The target is a Bacteroidota protein containing the N-terminal domain of the ATP synthase F1 delta/epsilon subunit: MEVHIISPEGDVFQGTADAVFLPGTLGGFEVLDGHAPLVSTLGKGQVLVRRAAGFSDARMREGLAPQGEGTELSLEVSSGVAQTSEGRLTVLID

The starting binder is a 114-residue nanobody: QVQLVESGGGLVQAEGSLRLSCLVSGDSIEYHNLGWYRQAPGKQREFVARISVFDITKYADSVRGRFTISKDNSKKTLYLQMGSLQPEDTAVYYCRLLSFDEYWGQGTQVTVSS

Predicted starting complex, target first:
Amino acid sequence: MEVHIISPEGDVFQGTADAVFLPGTLGGFEVLDGHAPLVSTLGKGQVLVRRAAGFSDARMREGLAPQGEGTELSLEVSSGVAQTSEGRLTVLID
Amino acid sequence: QVQLVESGGGLVQAEGSLRLSCLVSGDSIEYHNLGWYRQAPGKQREFVARISVFDITKYADSVRGRFTISKDNSKKTLYLQMGSLQPEDTAVYYCRLLSFDEYWGQGTQVTVSS
Repeated sequence: MEVHIISPEGDVFQGTADAVFLPGTLGGFEVLDGHAPLVSTLGKGQVLVRRAAGFSDARMREGLAPQGEGTELSLEVSSGVAQTSEGRLTVLID
Repeated sequence: QVQLVESGGGLVQAEGSLRLSCLVSGDSIEYHNLGWYRQAPGKQREFVARISVFDITKYADSVRGRFTISKDNSKKTLYLQMGSLQPEDTAVYYCRLLSFDEYWGQGTQVTVSS
């Protein structure tokens, strides 16, 4: 699925992922490809982006570095909104 | 080669209205942060309004209730509807697109006479 993570200071991540974990205000949840359309508010926590093939073809903000042999990317967030639509996940974080 | 071109500025009487437009070429606007800034003579450029990818808006306190930011993704155009204009709103207005890179337009002059 296509993933785009945005902050008030500009884009944070753009690329494909196998799964994204989001810190929903009602509890953490995971978005996979083909997930039903949703809009969710996010609370304080971590956004975890996973891709088994790695992130060599993604664009990300300077200073971000994948972990787990290049297959996981973690972001700390204080709040946000996430929306899925037609194979895309868009996340606005604070 | 992303380019932003503002239009719609001009001279208007106090309490009047203007609508500014910002045409974006070289990229879509759907998935980017977009905003309006202004710079009065002898002052630093200041934030006016922004609109996020989810149409979440934010306004400077000085314009809240008087200005409305909006966009049309299909026309690649950002708008600022300015109402109840006052002489203090006189400035050059700039549109901004923020992605991984930062893009500014050339500005459009708004002059509010008393």

Residues are numbered sequentially along each chain, not by an antibody scheme. All structures here, and all verdicts on whether binding rises, falls or holds, come from computation rather than measurement.

The site is mostly beta strand. It includes the target's H4 to Q14, with a short loop at P8 and E9, a neighbouring patch made of V81, Q83, T90 and L92, and a loop carrying R59 and M60. The nanobody's CDR3 starts out along target residues E9 to Q14 and reaches R59 and M60. CDR2 lies against I6 and the V81 patch, while CDR1 meets S7 and R88.

Each round mutates the best design so far, called the reference, and is compared with it.

## Round 1: F100->V

The binder's F100, in CDR3, packs against the target's D11, V12, F13, Q14, R59 and M60. F100->V is predicted to make the nanobody bind far worse, so the starting design remains the reference.

The variant has no reliable pose, which leaves no new contacts to inspect. Valine is hydrophobic but short, and it probably cannot span the strand and loop as a phenyl ring does.

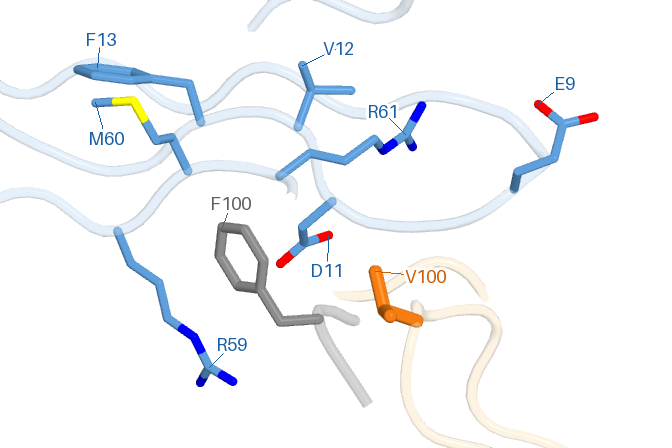
F100->V laid onto the earlier pose near target D11, F13, R59 and M60, with the old side chain gray, the new one orange and target residues blue. Dashes in these pictures mark polar contacts in a single prediction; a bond that most other predictions lack is treated as absent in the text.

## Round 2: D101->E

Next along CDR3, D101 forms a salt bridge with the target's R59. If D101->E is tested, it should come out about level with the reference, and it is not carried forward.

Glutamate makes the same salt bridge. It keeps the charge and adds a methylene, and in this design the extra reach seems to make little difference.

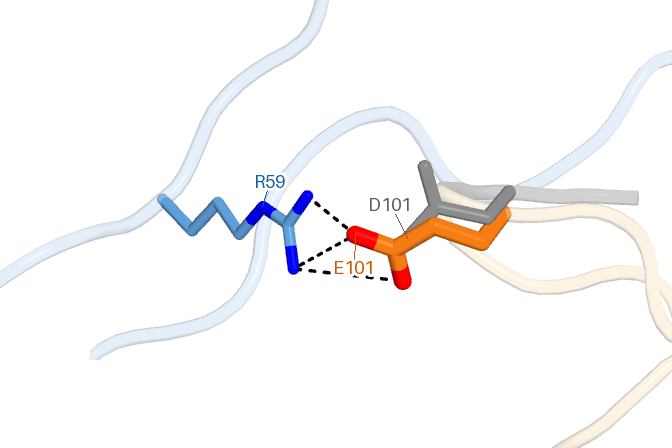
D101->E beside target R59.

## Round 3: Y31->H/L98->G

In CDR1, Y31 rests on the target's R88, and in CDR3, L98 rests on the target's E9 and G10. Y31->H/L98->G is predicted to enhance affinity and becomes the new reference.

Neither new residue touches much: H31 grazes the target's H4 and I6, and G98 grazes E9, G10 and D11. The gains appear elsewhere in the binder. R50 now packs on target P8, R96 hydrogen-bonds to the E9 backbone, and F100 makes a backbone hydrogen bond to D11. Shedding bulk may let the loops settle closer to the target, though the credit cannot be divided between the mutations.

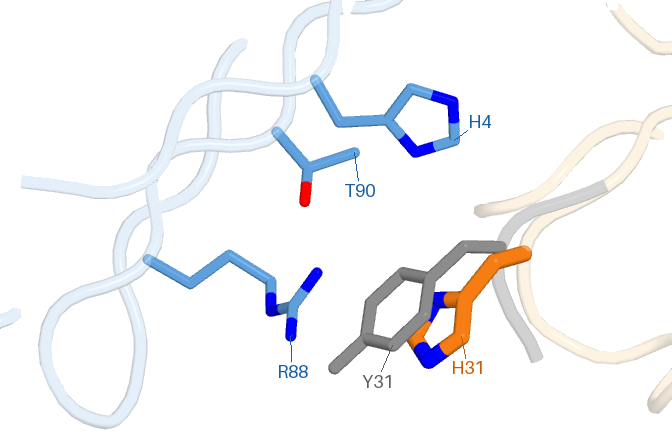
Y31->H with target H4, R88 and T90.

## Round 4: R50->Q/G98->D

The binder's R50, in CDR2, lies against target P8, while G98 only brushes E9, G10 and D11. The predicted effect of R50->Q/G98->D on binding is negative, and the pair is dropped.

Q50 hardly reaches P8, D98 packs on G10, and the binder's R96 loses its hydrogen bond to the E9 backbone. The mutations remove a positive charge and add a negative one near the acidic E9 and D11, which plausibly hurts. Either one could be responsible.

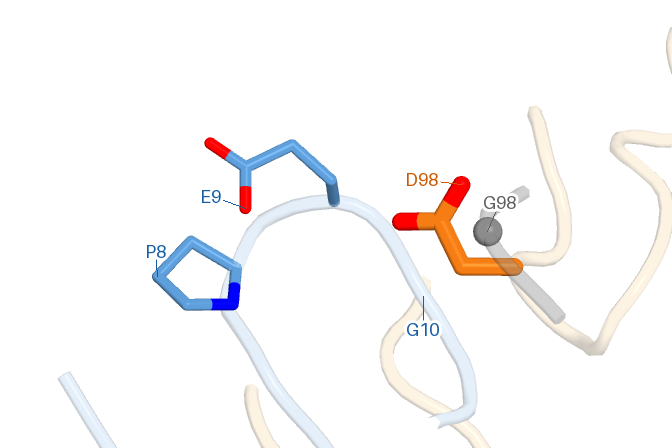
G98->D next to target P8, E9 and G10.

## Round 5: H32->N/R96->L

H32 in CDR1 makes only glancing contact with the target's D11, and R96 in CDR3 donates a hydrogen bond to the backbone of target E9. H32->N/R96->L is expected to weaken binding greatly, so the reference stands.

No dependable pose emerges. R96 is the likelier source of the loss, since leucine's side chain has neither a hydrogen-bond donor nor a positive charge. That remains a guess, because H32 changes too.

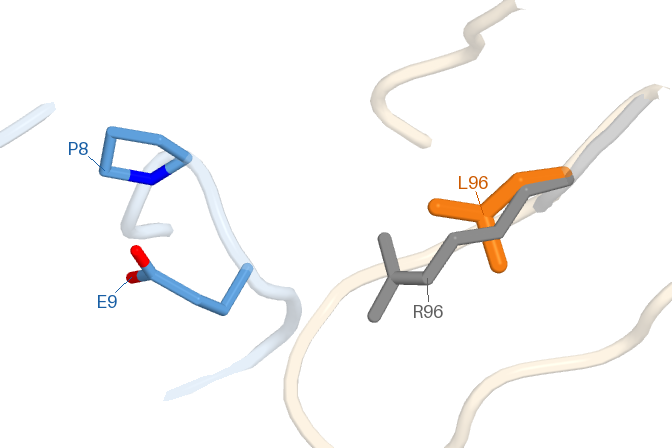
R96->L laid onto the earlier pose, with target P8 and E9.

## Round 6: F54->Y

The binder's F54, in CDR2, covers the target's V81, Q83, T90 and L92. If F54->Y is tested, it should come out behind the reference, and phenylalanine stays.

Tyrosine keeps that packing and adds a hydrogen bond to the T90 backbone. The binder's S52 and I56 also gain contact with L92, while F100 loses its backbone bond to D11. Accommodating the hydroxyl may shift the nanobody at CDR3's expense. A new hydrogen bond need not be a net gain, particularly when the polar group has to give up water to form it.

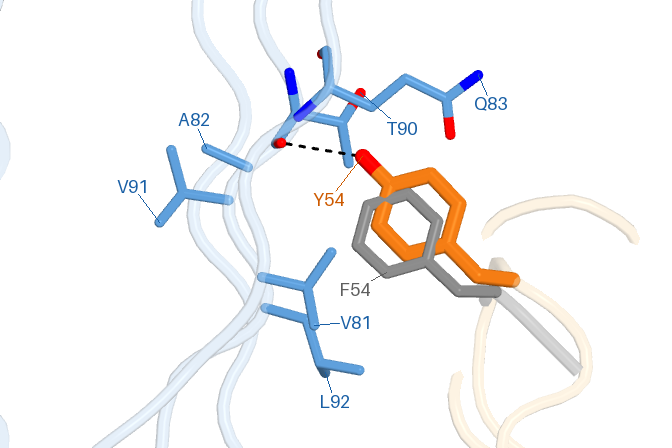
F54->Y against target V81, Q83, T90 and L92.

## Round 7: H31->Y/S99->G

The binder's H31 lightly touches target H4 and I6, and S99 pairs with target D11 through a backbone-to-backbone hydrogen bond. Compared with the reference, H31->Y/S99->G is predicted to reduce affinity sharply and is discarded.

The restored Y31 packs on the target's R88 and T90 and makes a backbone hydrogen bond to H4. However, G99 only skims D11, and the binder loses both the R50 contact with P8 and the R96 bond to E9. Tyrosine may pull the pose away from that loop, or glycine may loosen CDR3. This round cannot separate the two.

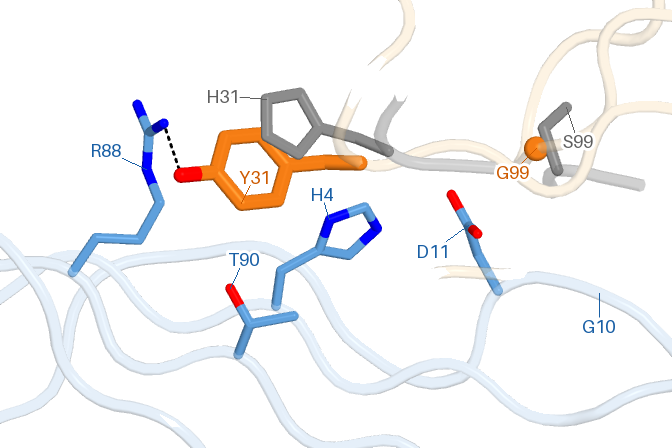
H31->Y/S99->G with target H4, G10, D11, R88 and T90.

## Round 8: F100->L

In the reference, F100 makes a backbone hydrogen bond to target D11 and packs along D11 to Q14 and R59 to R61. The modelled effect of F100->L on binding is strongly negative, so F100 is retained.

As with valine, the complex cannot be placed with confidence. Leucine is larger and still does not suffice, which suggests that this surface needs the breadth and flatness of a ring as well as hydrophobicity.

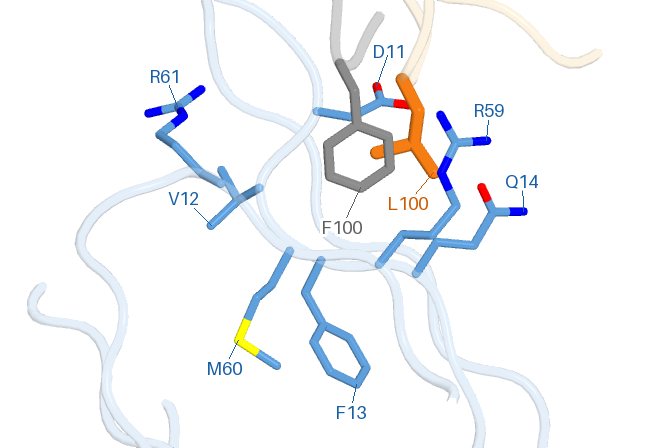
F100->L among target D11 to Q14 and R59 to R61.

## Round 9: N33->V

N33 in CDR1 hydrogen-bonds to the backbone of the target's S7. N33->V is predicted to make the nanobody bind better, and it joins H31 and G98 in the reference.

Valine gives up the hydrogen bond and packs on target P8. In CDR2, S52, V53 and I56 all gain contact with target L92. A compact nonpolar side chain suits proline's hydrocarbon ring, and that fit may also help seat CDR2.

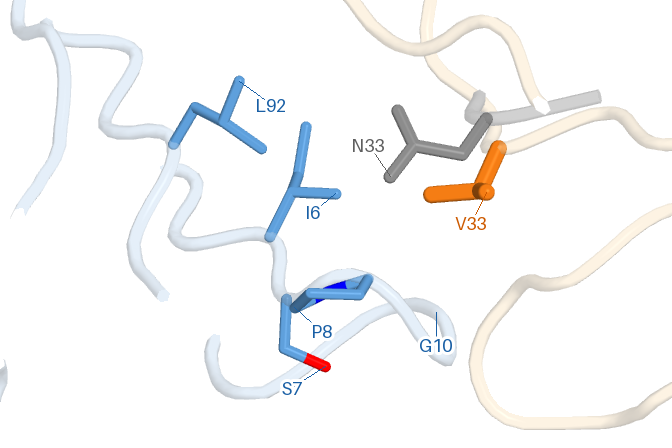
N33->V near target I6, S7, P8, G10 and L92.

## Round 10: V33->S

The newly installed V33 sits against target P8. If V33->S is tested, it should come out far behind the reference, so valine stays.

The serine variant yields no trustworthy pose. Polarity alone is an unlikely explanation, since asparagine supported a pose here. Serine may be too small to pack like valine and too short to reach the S7 backbone like asparagine.

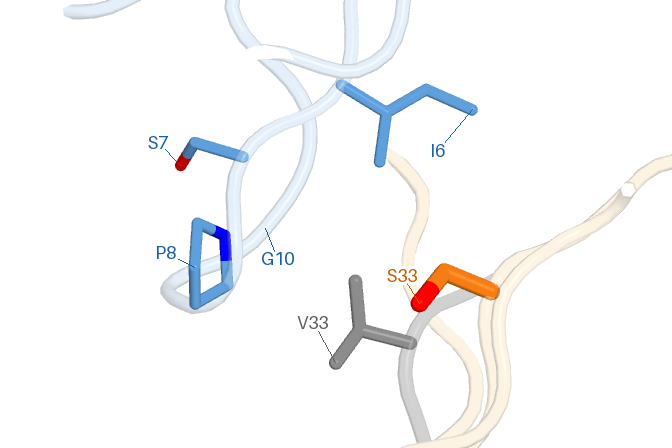
V33->S near target I6, S7, P8 and G10.

## Round 11: S99->H

The binder's S99 is joined to target D11 backbone to backbone. S99->H is predicted to reduce affinity relative to the reference and is not kept.

H99 preserves that hydrogen bond, but the neighbouring F100 loses its own backbone bond to D11. The bulkier imidazole may nudge this part of CDR3 out of alignment. A side chain can matter even where the contact runs through the main chain.

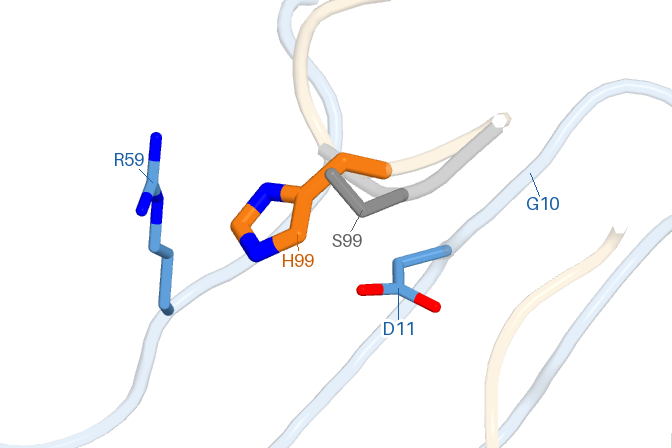
S99->H with target G10, D11 and R59.

## Round 12: V33->T/F100->I

The binder's V33 packs on target P8, while F100 bonds to D11 through its backbone and lies across D11 to Q14, R59 and M60. The computed effect of V33->T/F100->I on binding is strongly negative, leaving the reference unchanged.

There is no convincing pose to examine. Isoleucine fits the pattern of valine and leucine at position 100, so losing the ring could be explanation enough. Threonine puts a hydroxyl where valine had a methyl, but its own cost is unknown.

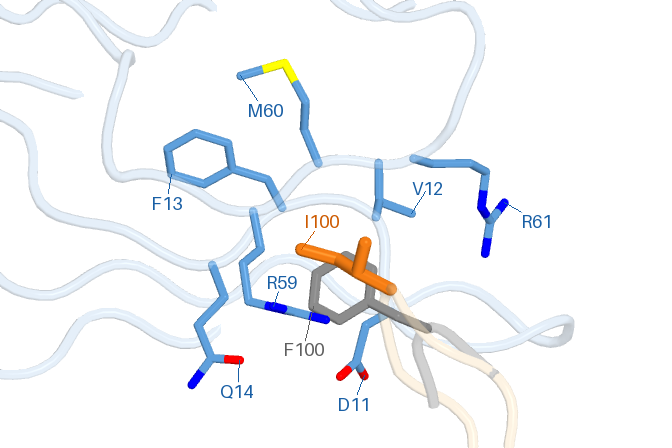
F100->I among target D11 to Q14 and R59 to R61.

## Round 13: V53->F/R96->H

V53 in CDR2 nestles against the target's I6 and L92, and the binder's R96 hydrogen-bonds to the backbone of target E9. V53->F/R96->H is expected to make binding much weaker, and both mutations are discarded.

Again the pose is uncertain. Phenylalanine may overfill the space valine occupies, and histidine lacks arginine's reach and dependable charge. Both variants that replace R96 fare badly, although each carries a second mutation.

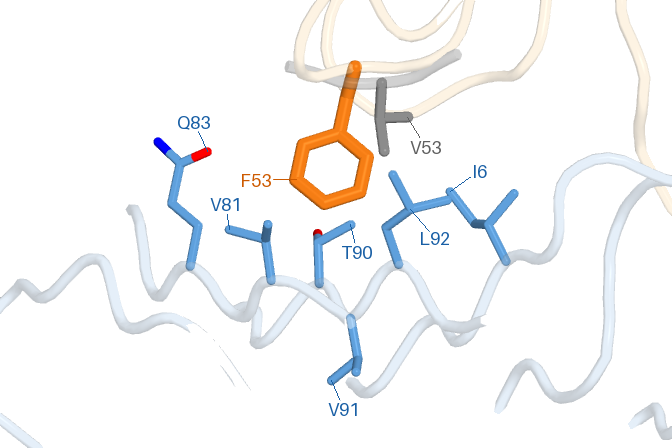
V53->F near target I6, V81, Q83, T90 and L92.

## Round 14: D101->E

The binder's D101 still forms its salt bridge with target R59, now in a design carrying H31, V33 and G98. If D101->E is tested here, it should come out ahead of the reference, and E101 is carried forward.

The salt bridge persists, so the contacts do not explain why the outcome differs from round 2. The longer side chain may suit a slightly adjusted pose. A mutation that looks neutral in one background can be worth revisiting in another.

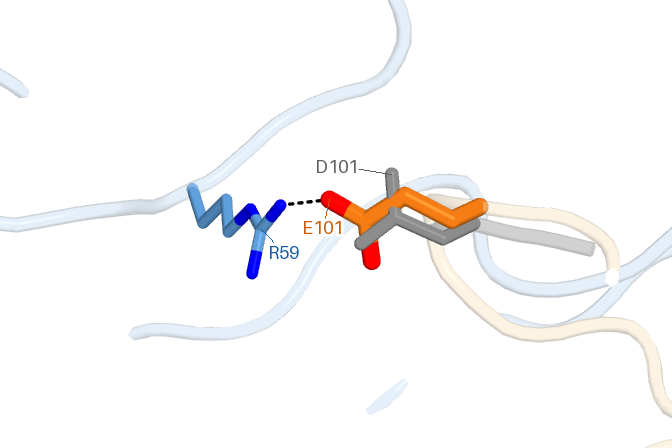
D101->E beside target R59.

## Round 15: S52->G

In CDR2, S52 packs against the target's L92. Compared with the reference, S52->G is predicted to reduce affinity, so serine stays.

G52 has no steady contact with the target, and the binder's I56 loses a contact with target V81. Serine probably contributes a little packing itself while helping CDR2 hold a shape that glycine would loosen.

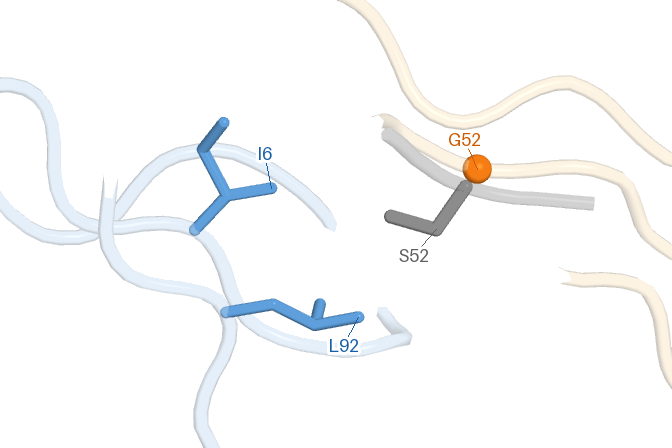
S52->G with target I6 and L92.

## Round 16: G98->R/S99->G

The binder's G98 brushes the target's E9, G10 and D11, and S99 makes its backbone hydrogen bond with D11. The predicted effect of G98->R/S99->G on binding is strongly negative, and the reference holds.

R98 packs on E9, and this time G99 keeps the backbone bond. The binder's H31 gains packing on target H4, and H32 gains a hydrogen bond to D11. Against that, V33 and R50 both leave P8, and S52 leaves L92. Arginine looks attractive beside acidic residues, but its bulk may displace the nanobody. Glycine at 99, also present in round 7, could equally be to blame.

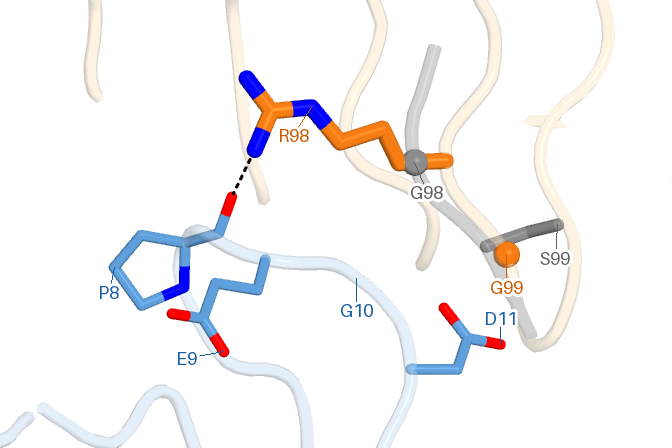
G98->R/S99->G along target P8, E9, G10 and D11.

## The resulting design

The best design overall is the one from round 14, carrying Y31->H/N33->V/L98->G/D101->E. It has a confidently modelled interface and is predicted to bind far better than the start.

Its sequence is: QVQLVESGGGLVQAEGSLRLSCLVSGDSIEHHVLGWYRQAPGKQREFVARISVFDITKYADSVRGRFTISKDNSKKTLYLQMGSLQPEDTAVYYCRLGSFEEYWGQGTQVTVSS

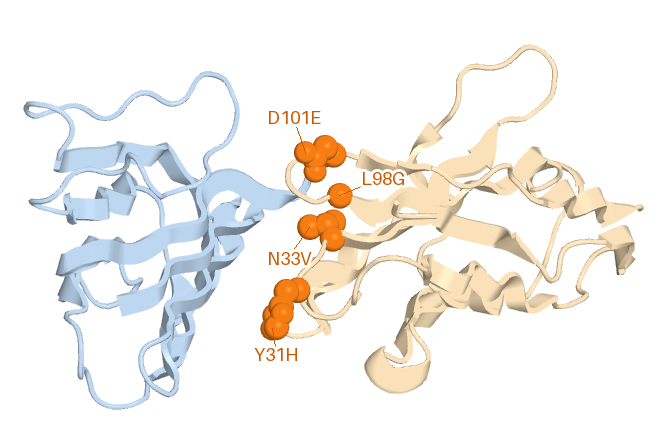
The whole final complex, with the target pale blue, the binder pale orange and the side chains that differ from the start as orange spheres.

## What this target wants

The predictions favor a CDR3 that pairs with the target's D11 through the backbones of S99 and F100 and lays a phenyl ring across D11 to Q14 and R59 to R61. Position 101 suits an acidic side chain for target R59, with glutamate preferred in the final background.

Around the target's P8 and E9, they favor a compact hydrophobic valine at binder position 33. The arginines at 50 and 96, which meet P8 and E9 respectively, look worth keeping, though neither was changed alone. Histidine at 31 and glycine at 98 are favored as a pair. In CDR2, the modelled packing comes from small S52 and V53 and larger nonpolar F54 and I56, gathered around target L92 and extending to I6 and V81.

The clearest things to avoid are aliphatic replacements for F100, serine at 33, tyrosine at 54, glycine at 52 and histidine at 99. Glycine at 99 and charged residues at 98 are suspect on the evidence of paired mutations. New contacts are not expected to help when they come at the cost of the hold on the target's P8, E9 and D11.